Student: The target is a 4Fe4S-binding SPASM domain-containing protein from a Thermoprotei archaeon, possibly just one domain of it.
Target sequence: MENSENKIIFHSKNHCPSLEACIILDLDTREVCKAIYERPTEDLIRRLNPKLRFTRNYDCIRPYSDYCEEIIILEK
Starting nanobody: QVQLVESGGGLVQAGGSLRLSCAASGSISSSHMMGWYRQAPGKQRELVAAIYKSGRLYYADSVKGRFTLSRDNAKNTVYLQMNSLKPEDTAVYYCNVFYGGDYWGQGTQVTVSS

Computed backbone of the complex, before any changes:
Amino acid sequence: MENSENKIIFHSKNHCPSLEACIILDLDTREVCKAIYERPTEDLIRRLNPKLRFTRNYDCIRPYSDYCEEIIILEK
Amino acid sequence: QVQLVESGGGLVQAGGSLRLSCAASGSISSSHMMGWYRQAPGKQRELVAAIYKSGRLYYADSVKGRFTLSRDNAKNTVYLQMNSLKPEDTAVYYCNVFYGGDYWGQGTQVTVSS
């Protein structure tokens, strides 16, 4: 996990229903997580602080990597 | 509940070949995905090749055309044929089965000398 003043990077290895569904349905997490899950996750955390942003490093996402790299950014 | 045993690793010169095997102690016919990851020193473990329940194959771009994954359901075994090996293929190779979660082997060392 990497942190800076305005950025927190998580390496998620926990159970993920979206990953399991993609594997079962033969779908690409790089497409599905970006298209379907990124915006709703961002909307949720913005309820805590409207300056928060959420994204993923789609070059580091399961199952292609052994964890998902997720990023929370505090905008100025 | 699933145990995985890798074999076939070793030391080989660049341009050479190795064949990795992964035998499972339980049935692999119900797994959703199985294959091989590798981890080089100081690097993240990465998916090298996988076969889905449907039979669809995935290969990392760095190994396409050189590695071939196959599955023998009767023997509960997957094989990774690694040809045209390069020093950058040096890593510990881990067998993986996904069935509601990940099951991992203990790893087998592959070392490719220049």
What is the binding site like?

Tutor: On the target, a helical stretch bearing L19, E20, I23 and I24 is flanked by loops carrying N14, H15 and D26, with another loop running from P63 to Y67. Numbering is sequential along each chain, not an antibody scheme. All structures and effects here come from a prediction model, and real binding may differ.

Student: Each step mutates the working design, the best so far. Suppose the nanobody has Y58V. Is it predicted to be a poorer binder?

Tutor: Yes, a poorer one. Y58 in CDR2 rests against the target's Y64, and with valine the model cannot place the binder reliably. A short, branched side chain probably cannot replace that aromatic packing. Y58 stays.

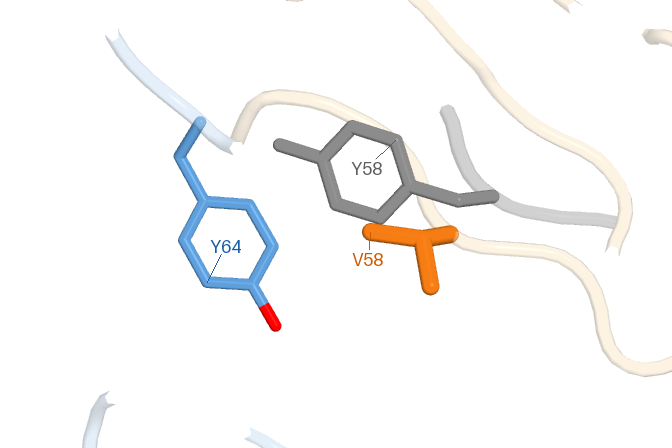
Y58V beside target Y64, with the old side chain gray, the new one orange and target residues blue. The close-ups each come from a single predicted structure, whose polar contacts are dashed; the description keeps to bonds found in a majority of the models.

Student: True or false: D102S is expected to favor binding.

Tutor: True. Neither aspartate nor serine at this CDR3 position keeps in touch with the target, so the contacts don't explain the gain. D102S enters the working design.

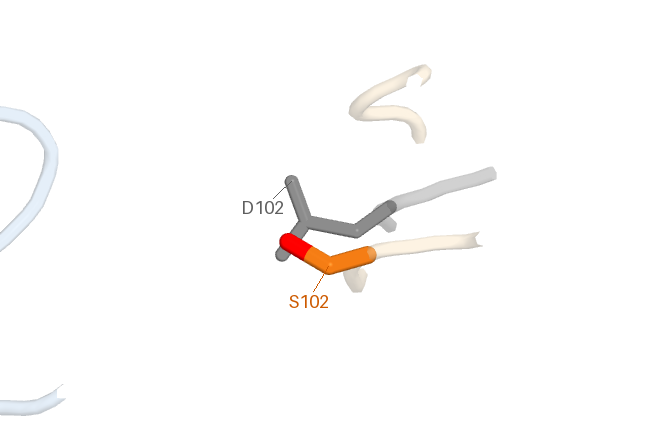
D102S, with no target residue near enough to draw.

Student: Is predicted binding stronger or weaker with F98I?

Tutor: Weaker. F98 in CDR3 lies across L19, E20 and I23 of the target helix, while isoleucine reaches only I23. Being hydrophobic seems insufficient without the reach, so F98 stays.

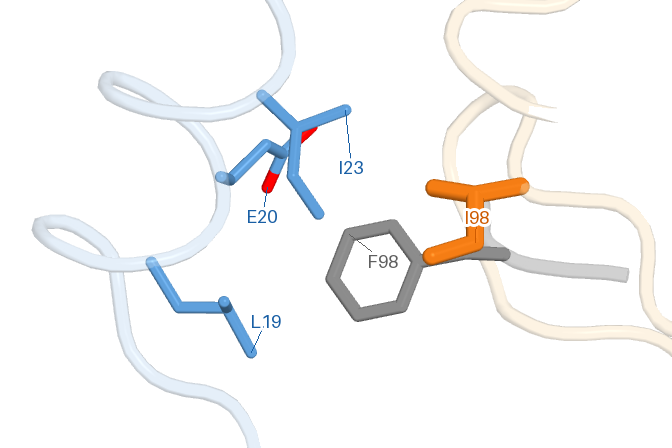
F98I with target L19, E20 and I23.

Student: Is modelled binding diminished by H32N?

Tutor: No, it is about the same. H32 in CDR1 leans on the target's I24, whereas asparagine only grazes I23 and I24. That packing apparently contributes little. With no gain, we keep histidine.

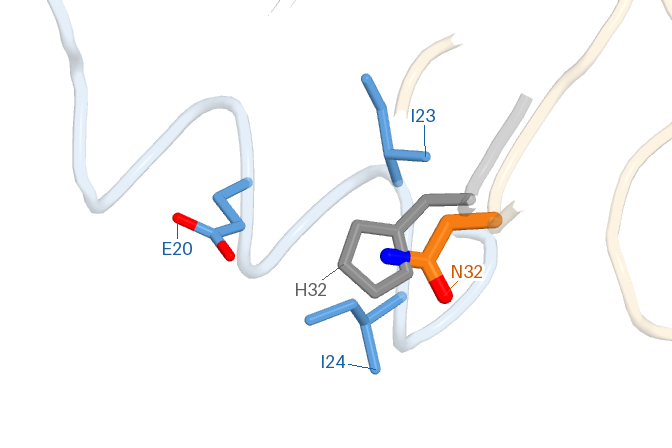
H32N with target E20, I23 and I24.

Student: I need something at least as good as the working design. Is M33A/G100D predicted to clear that bar?

Tutor: No, it falls far short. M33 in CDR1 packs against the target's P63, and G100 in CDR3 skims its H15 and E20. The variant has no dependable placement. Alanine may leave a gap, or aspartate may repel E20, but we cannot separate the effects. Neither is kept.

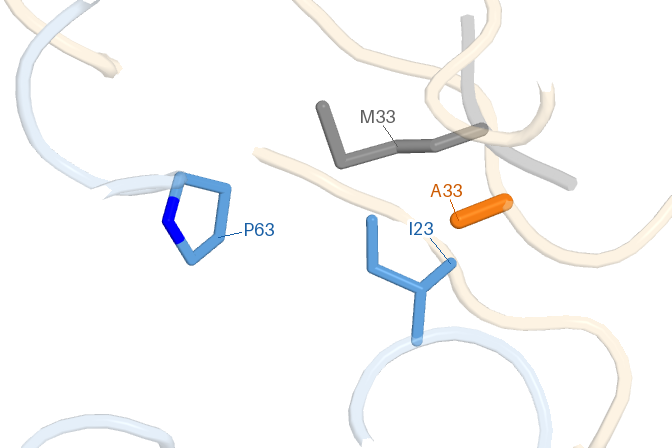
M33A, from the M33A/G100D pair, with target I23 and P63.

Student: With H32R, would the modelled binder hold on more firmly?

Tutor: No, about as firmly as before. Arginine preserves the contact with the target's I24 and adds packing and a salt bridge with E20. An exposed ion pair may barely repay the cost of displacing water. H32 remains.

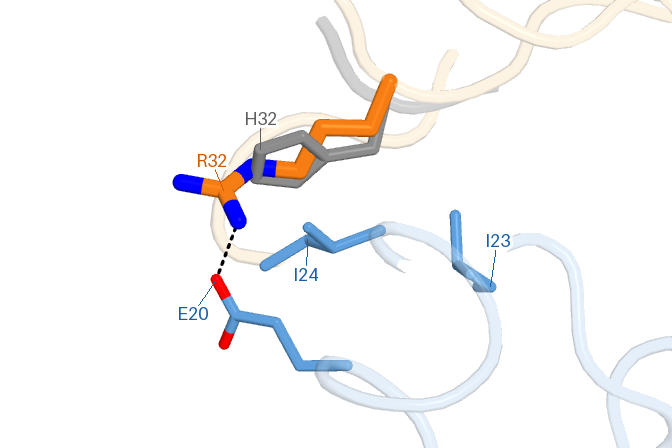
H32R with target E20, I23 and I24.

Student: Suppose we have R56Y. Does the model expect a poorer binder?

Tutor: Yes, a far poorer one. R56 in CDR2 lies against the target's D26 and forms a salt bridge with it. Tyrosine leaves the binding geometry uncertain. Losing the charge pair could be responsible, as could fitting in a rigid ring. R56 stays.

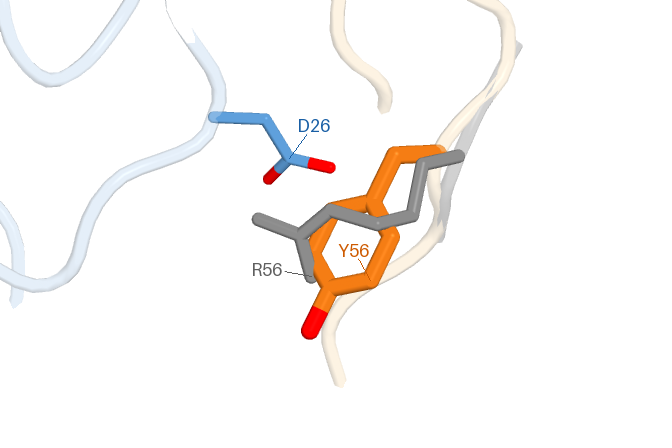
R56Y near target D26, with the variant overlaid on the earlier design's pose.

Student: True or false: F98S should favor binding in the model.

Tutor: False; it disfavors it. Serine gives up the ring's hold on target L19, E20 and I23, and the binder's Y52 also comes away from I23. A small residue seems to leave the helix uncovered, so it is dropped.

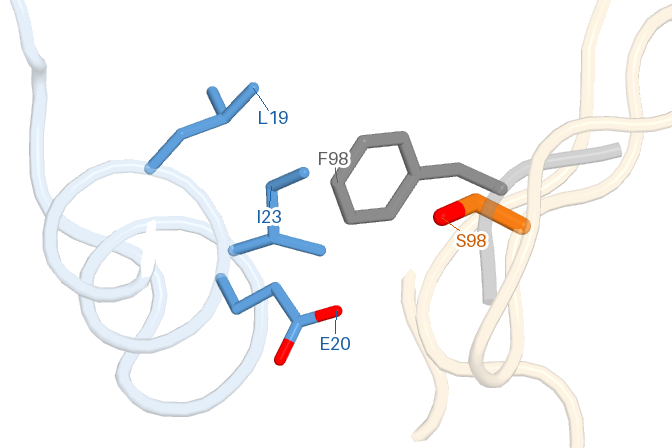
F98S with target L19, E20 and I23.

Student: And F98R: stronger or weaker predicted binding?

Tutor: Neither; about equal. Arginine loses the target's L19 but still packs against I23, and it forms a salt bridge with E20. Length and charge plausibly compensate for the missing ring. The working design is unchanged.

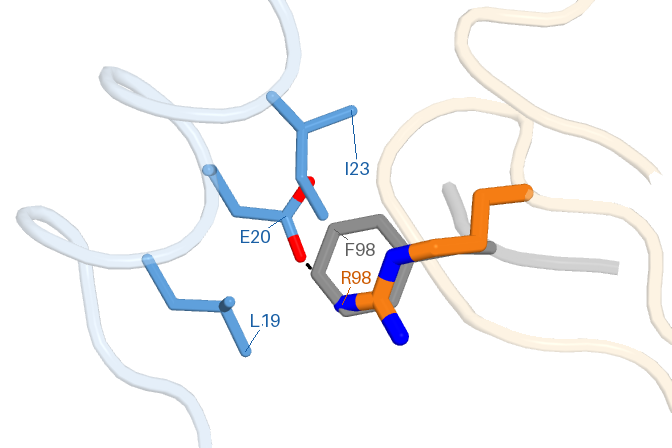
F98R with target L19, E20 and I23.

Student: Is computed binding diminished with Y52R/F98Y?

Tutor: No, it is enhanced. In CDR2, Y52 simply packs against the target's I23. R52 keeps that contact, lies along D26 with a salt bridge, and hydrogen-bonds to the backbone of C22 and I23. Arginine suits such a mix of carboxylate and backbone carbonyls. Y98 still covers E20 and I23, though not L19. The new bonds are suggestive, but neither mutation appears alone, so the pair shares the credit. Both carry forward.

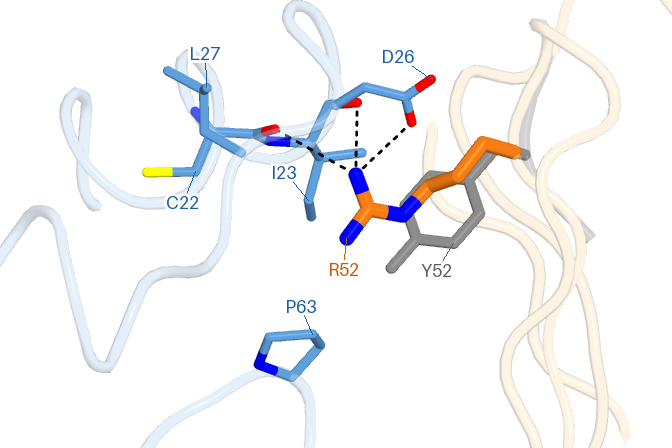
Y52R, from the Y52R/F98Y pair, with target C22, I23, D26, L27 and P63.

Student: Is Y98S predicted to at least match this new working design?

Tutor: No, it falls short. Tyrosine covers the target's E20 and I23, while serine hardly reaches I23. The binder's framework W104 also loses contact with target D66. A hydroxyl without the ring appears inadequate, so Y98 stays.

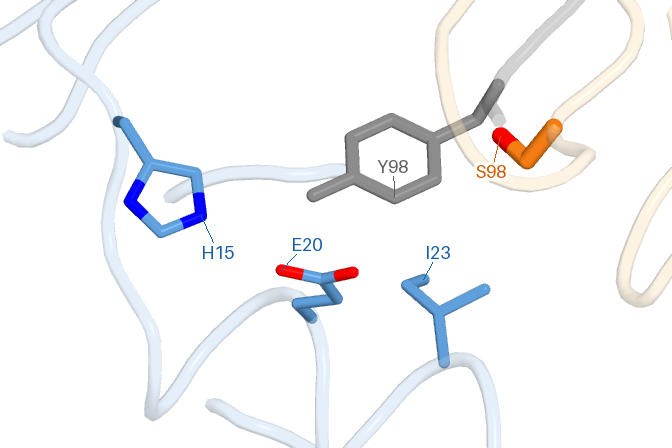
Y98S with target H15, E20 and I23.

Student: Would G101L give a firmer hold in the model?

Tutor: Yes, a firmer one. G101 in CDR3 has no lasting contact, but leucine settles against the target's N14 and H15. Elsewhere, binder H32 gains packing and a hydrogen bond with E20, and Y98 reaches L19. Leucine probably buries more surface and helps seat the neighboring loops. It joins the working design.

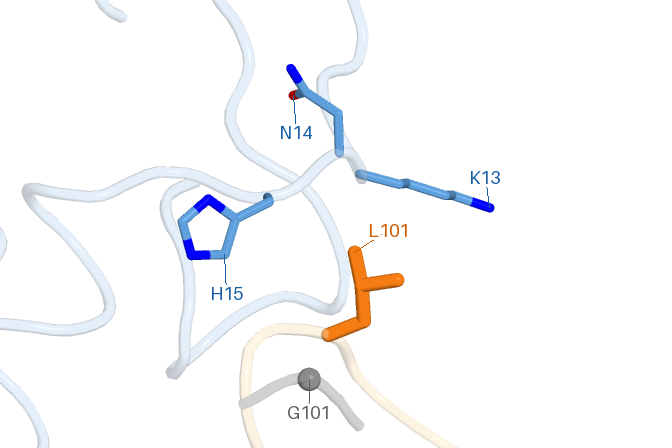
G101L with target K13, N14 and H15.

Student: Suppose R56L is present. Is the binder predicted to be poorer?

Tutor: No, about as good as before. By now R56 packs against the target's D26 and hydrogen-bonds to its backbone, while R52 supplies the salt bridge. Leucine keeps the packing, and binder M33 gains contact with I23. R52 may have made the charge at 56 dispensable, although the earlier tyrosine could have had trouble with shape instead. We keep R56.

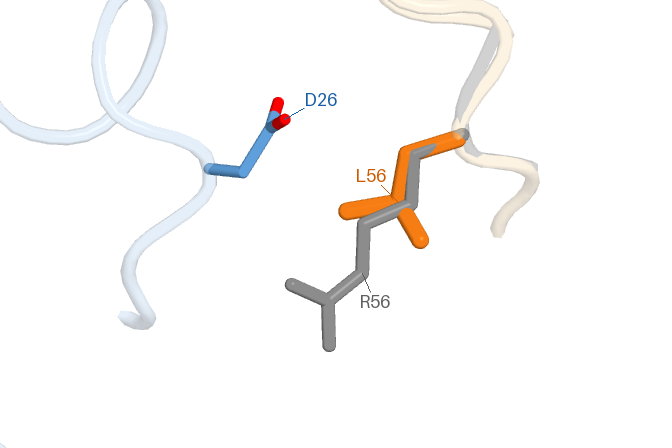
R56L with target D26.

Student: True or false: R56S is expected to favor binding.

Tutor: False; binding is essentially unaffected. Serine replaces arginine's packing and backbone bond with its own hydrogen bond to the target's D26. Binder R52 loses its bond to the C22 backbone, and S54 its bond to D26, so these seem individually inexpensive or compensated. R56 remains.

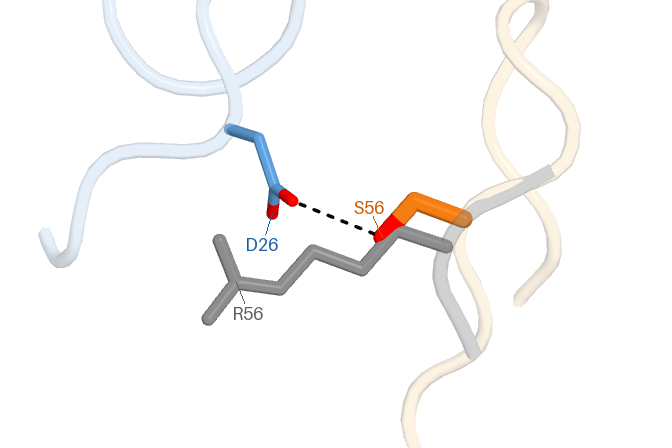
R56S with target D26.

Student: Does R52K make predicted binding stronger or weaker?

Tutor: Neither; about equal. In the working design, R52 bonds to the backbone of target C22 and L27, packs against I23 and D26, and pairs with D26's charge. Lysine retains only the salt bridge. Binder S54 lets go of D26, but R56 gains a salt bridge to it. Positive charge near D26 may matter more than the exact bonding pattern. R52 stays.

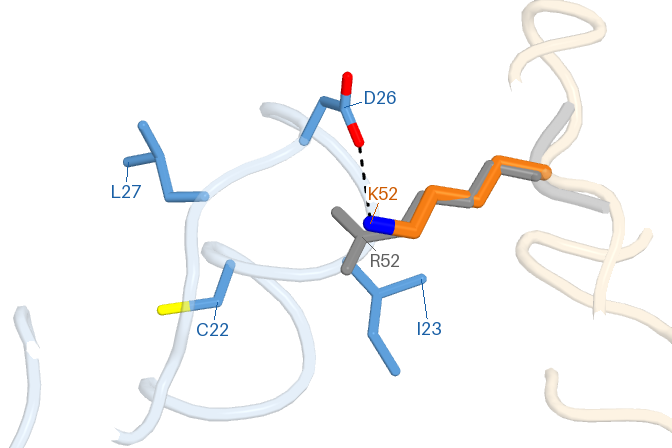
R52K with target C22, I23, D26 and L27.

Student: Is modelled binding diminished with S54N/Y98I?

Tutor: Yes, greatly. S54 in CDR2 hydrogen-bonds to the target's D26, which asparagine only brushes. I98 keeps I23 but loses L19 and E20, and binder L101 slips off N14. New contacts from H32 to I23 and a salt bridge from R56 to D26 do not rescue it. The earlier F98I result makes isoleucine a suspect, but asparagine's share is unknown. Neither is kept.

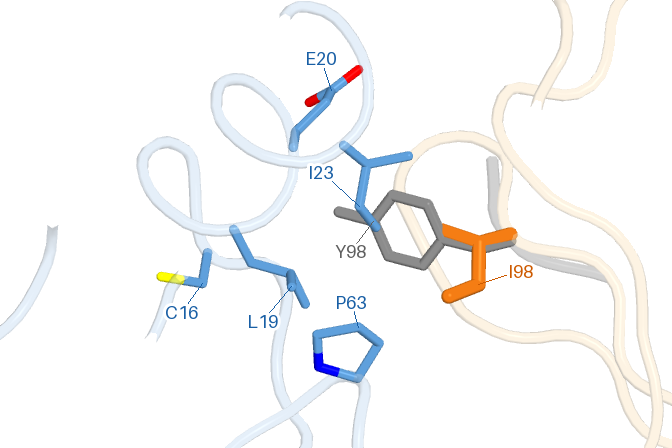
Y98I, from the S54N/Y98I pair, with target C16, L19, E20, I23 and P63.

Student: Is R52S/R56P predicted to be at least as good as the working design?

Tutor: No, it falls short. Neither replacement holds a contact, so the arginines' grip on target C22, I23, D26 and L27 disappears, along with binder S54's bond to D26. That leaves D26 without its positive partners, and proline may also distort CDR2. Either could contribute, and both mutations are dropped.

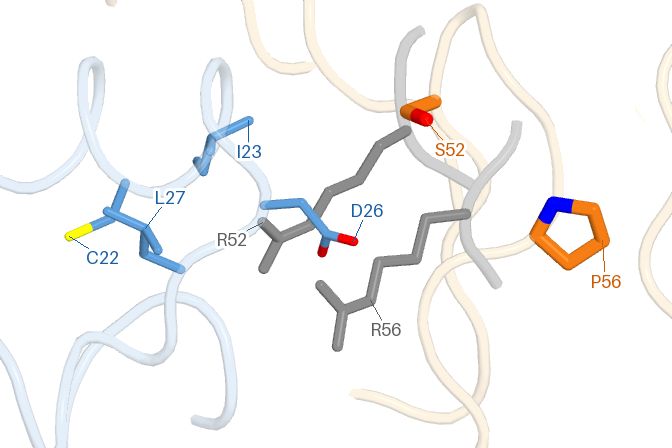
R52S/R56P with target C22, I23, D26 and L27.

Student: Which design is best overall?

Tutor: The one carrying Y52R/F98Y/G101L/D102S. Its predicted binding is far better than the starting design's, with moderate confidence in the interface.
Final sequence: QVQLVESGGGLVQAGGSLRLSCAASGSISSSHMMGWYRQAPGKQRELVAAIRKSGRLYYADSVKGRFTLSRDNAKNTVYLQMNSLKPEDTAVYYCNVYYGLSYWGQGTQVTVSS

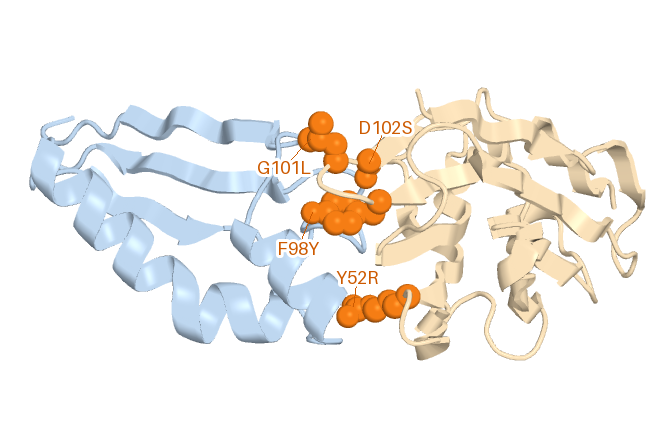
The final complex, with the target pale blue, the binder pale orange and side chains that differ from the start as orange spheres.

Student: So what does this target want from a binder?

Tutor: The predictions favor a large side chain at binder position 98 that spans the target's E20 and I23. An aromatic ring serves, and arginine matches phenylalanine. They favor a positive residue at 52 facing D26, leucine at 101 against N14 and H15, and serine over aspartate at 102, for reasons the contacts don't reveal. Position 32 is tolerant, and 56 accepts leucine or serine with R52 present.

At the target's other loop, the model keeps Y58 against Y64 and M33 against P63. Framework Y37, R45, L47 and W104 also engage P63, Y64 and D66 through packing, hydrogen bonds and R45's salt bridge, though no step mutates them.

The predictions argue against serine or isoleucine at 98, valine at 58 and, at least before R52 arrives, tyrosine at 56. They also disfavor M33A/G100D, S54N/Y98I and R52S/R56P as pairs.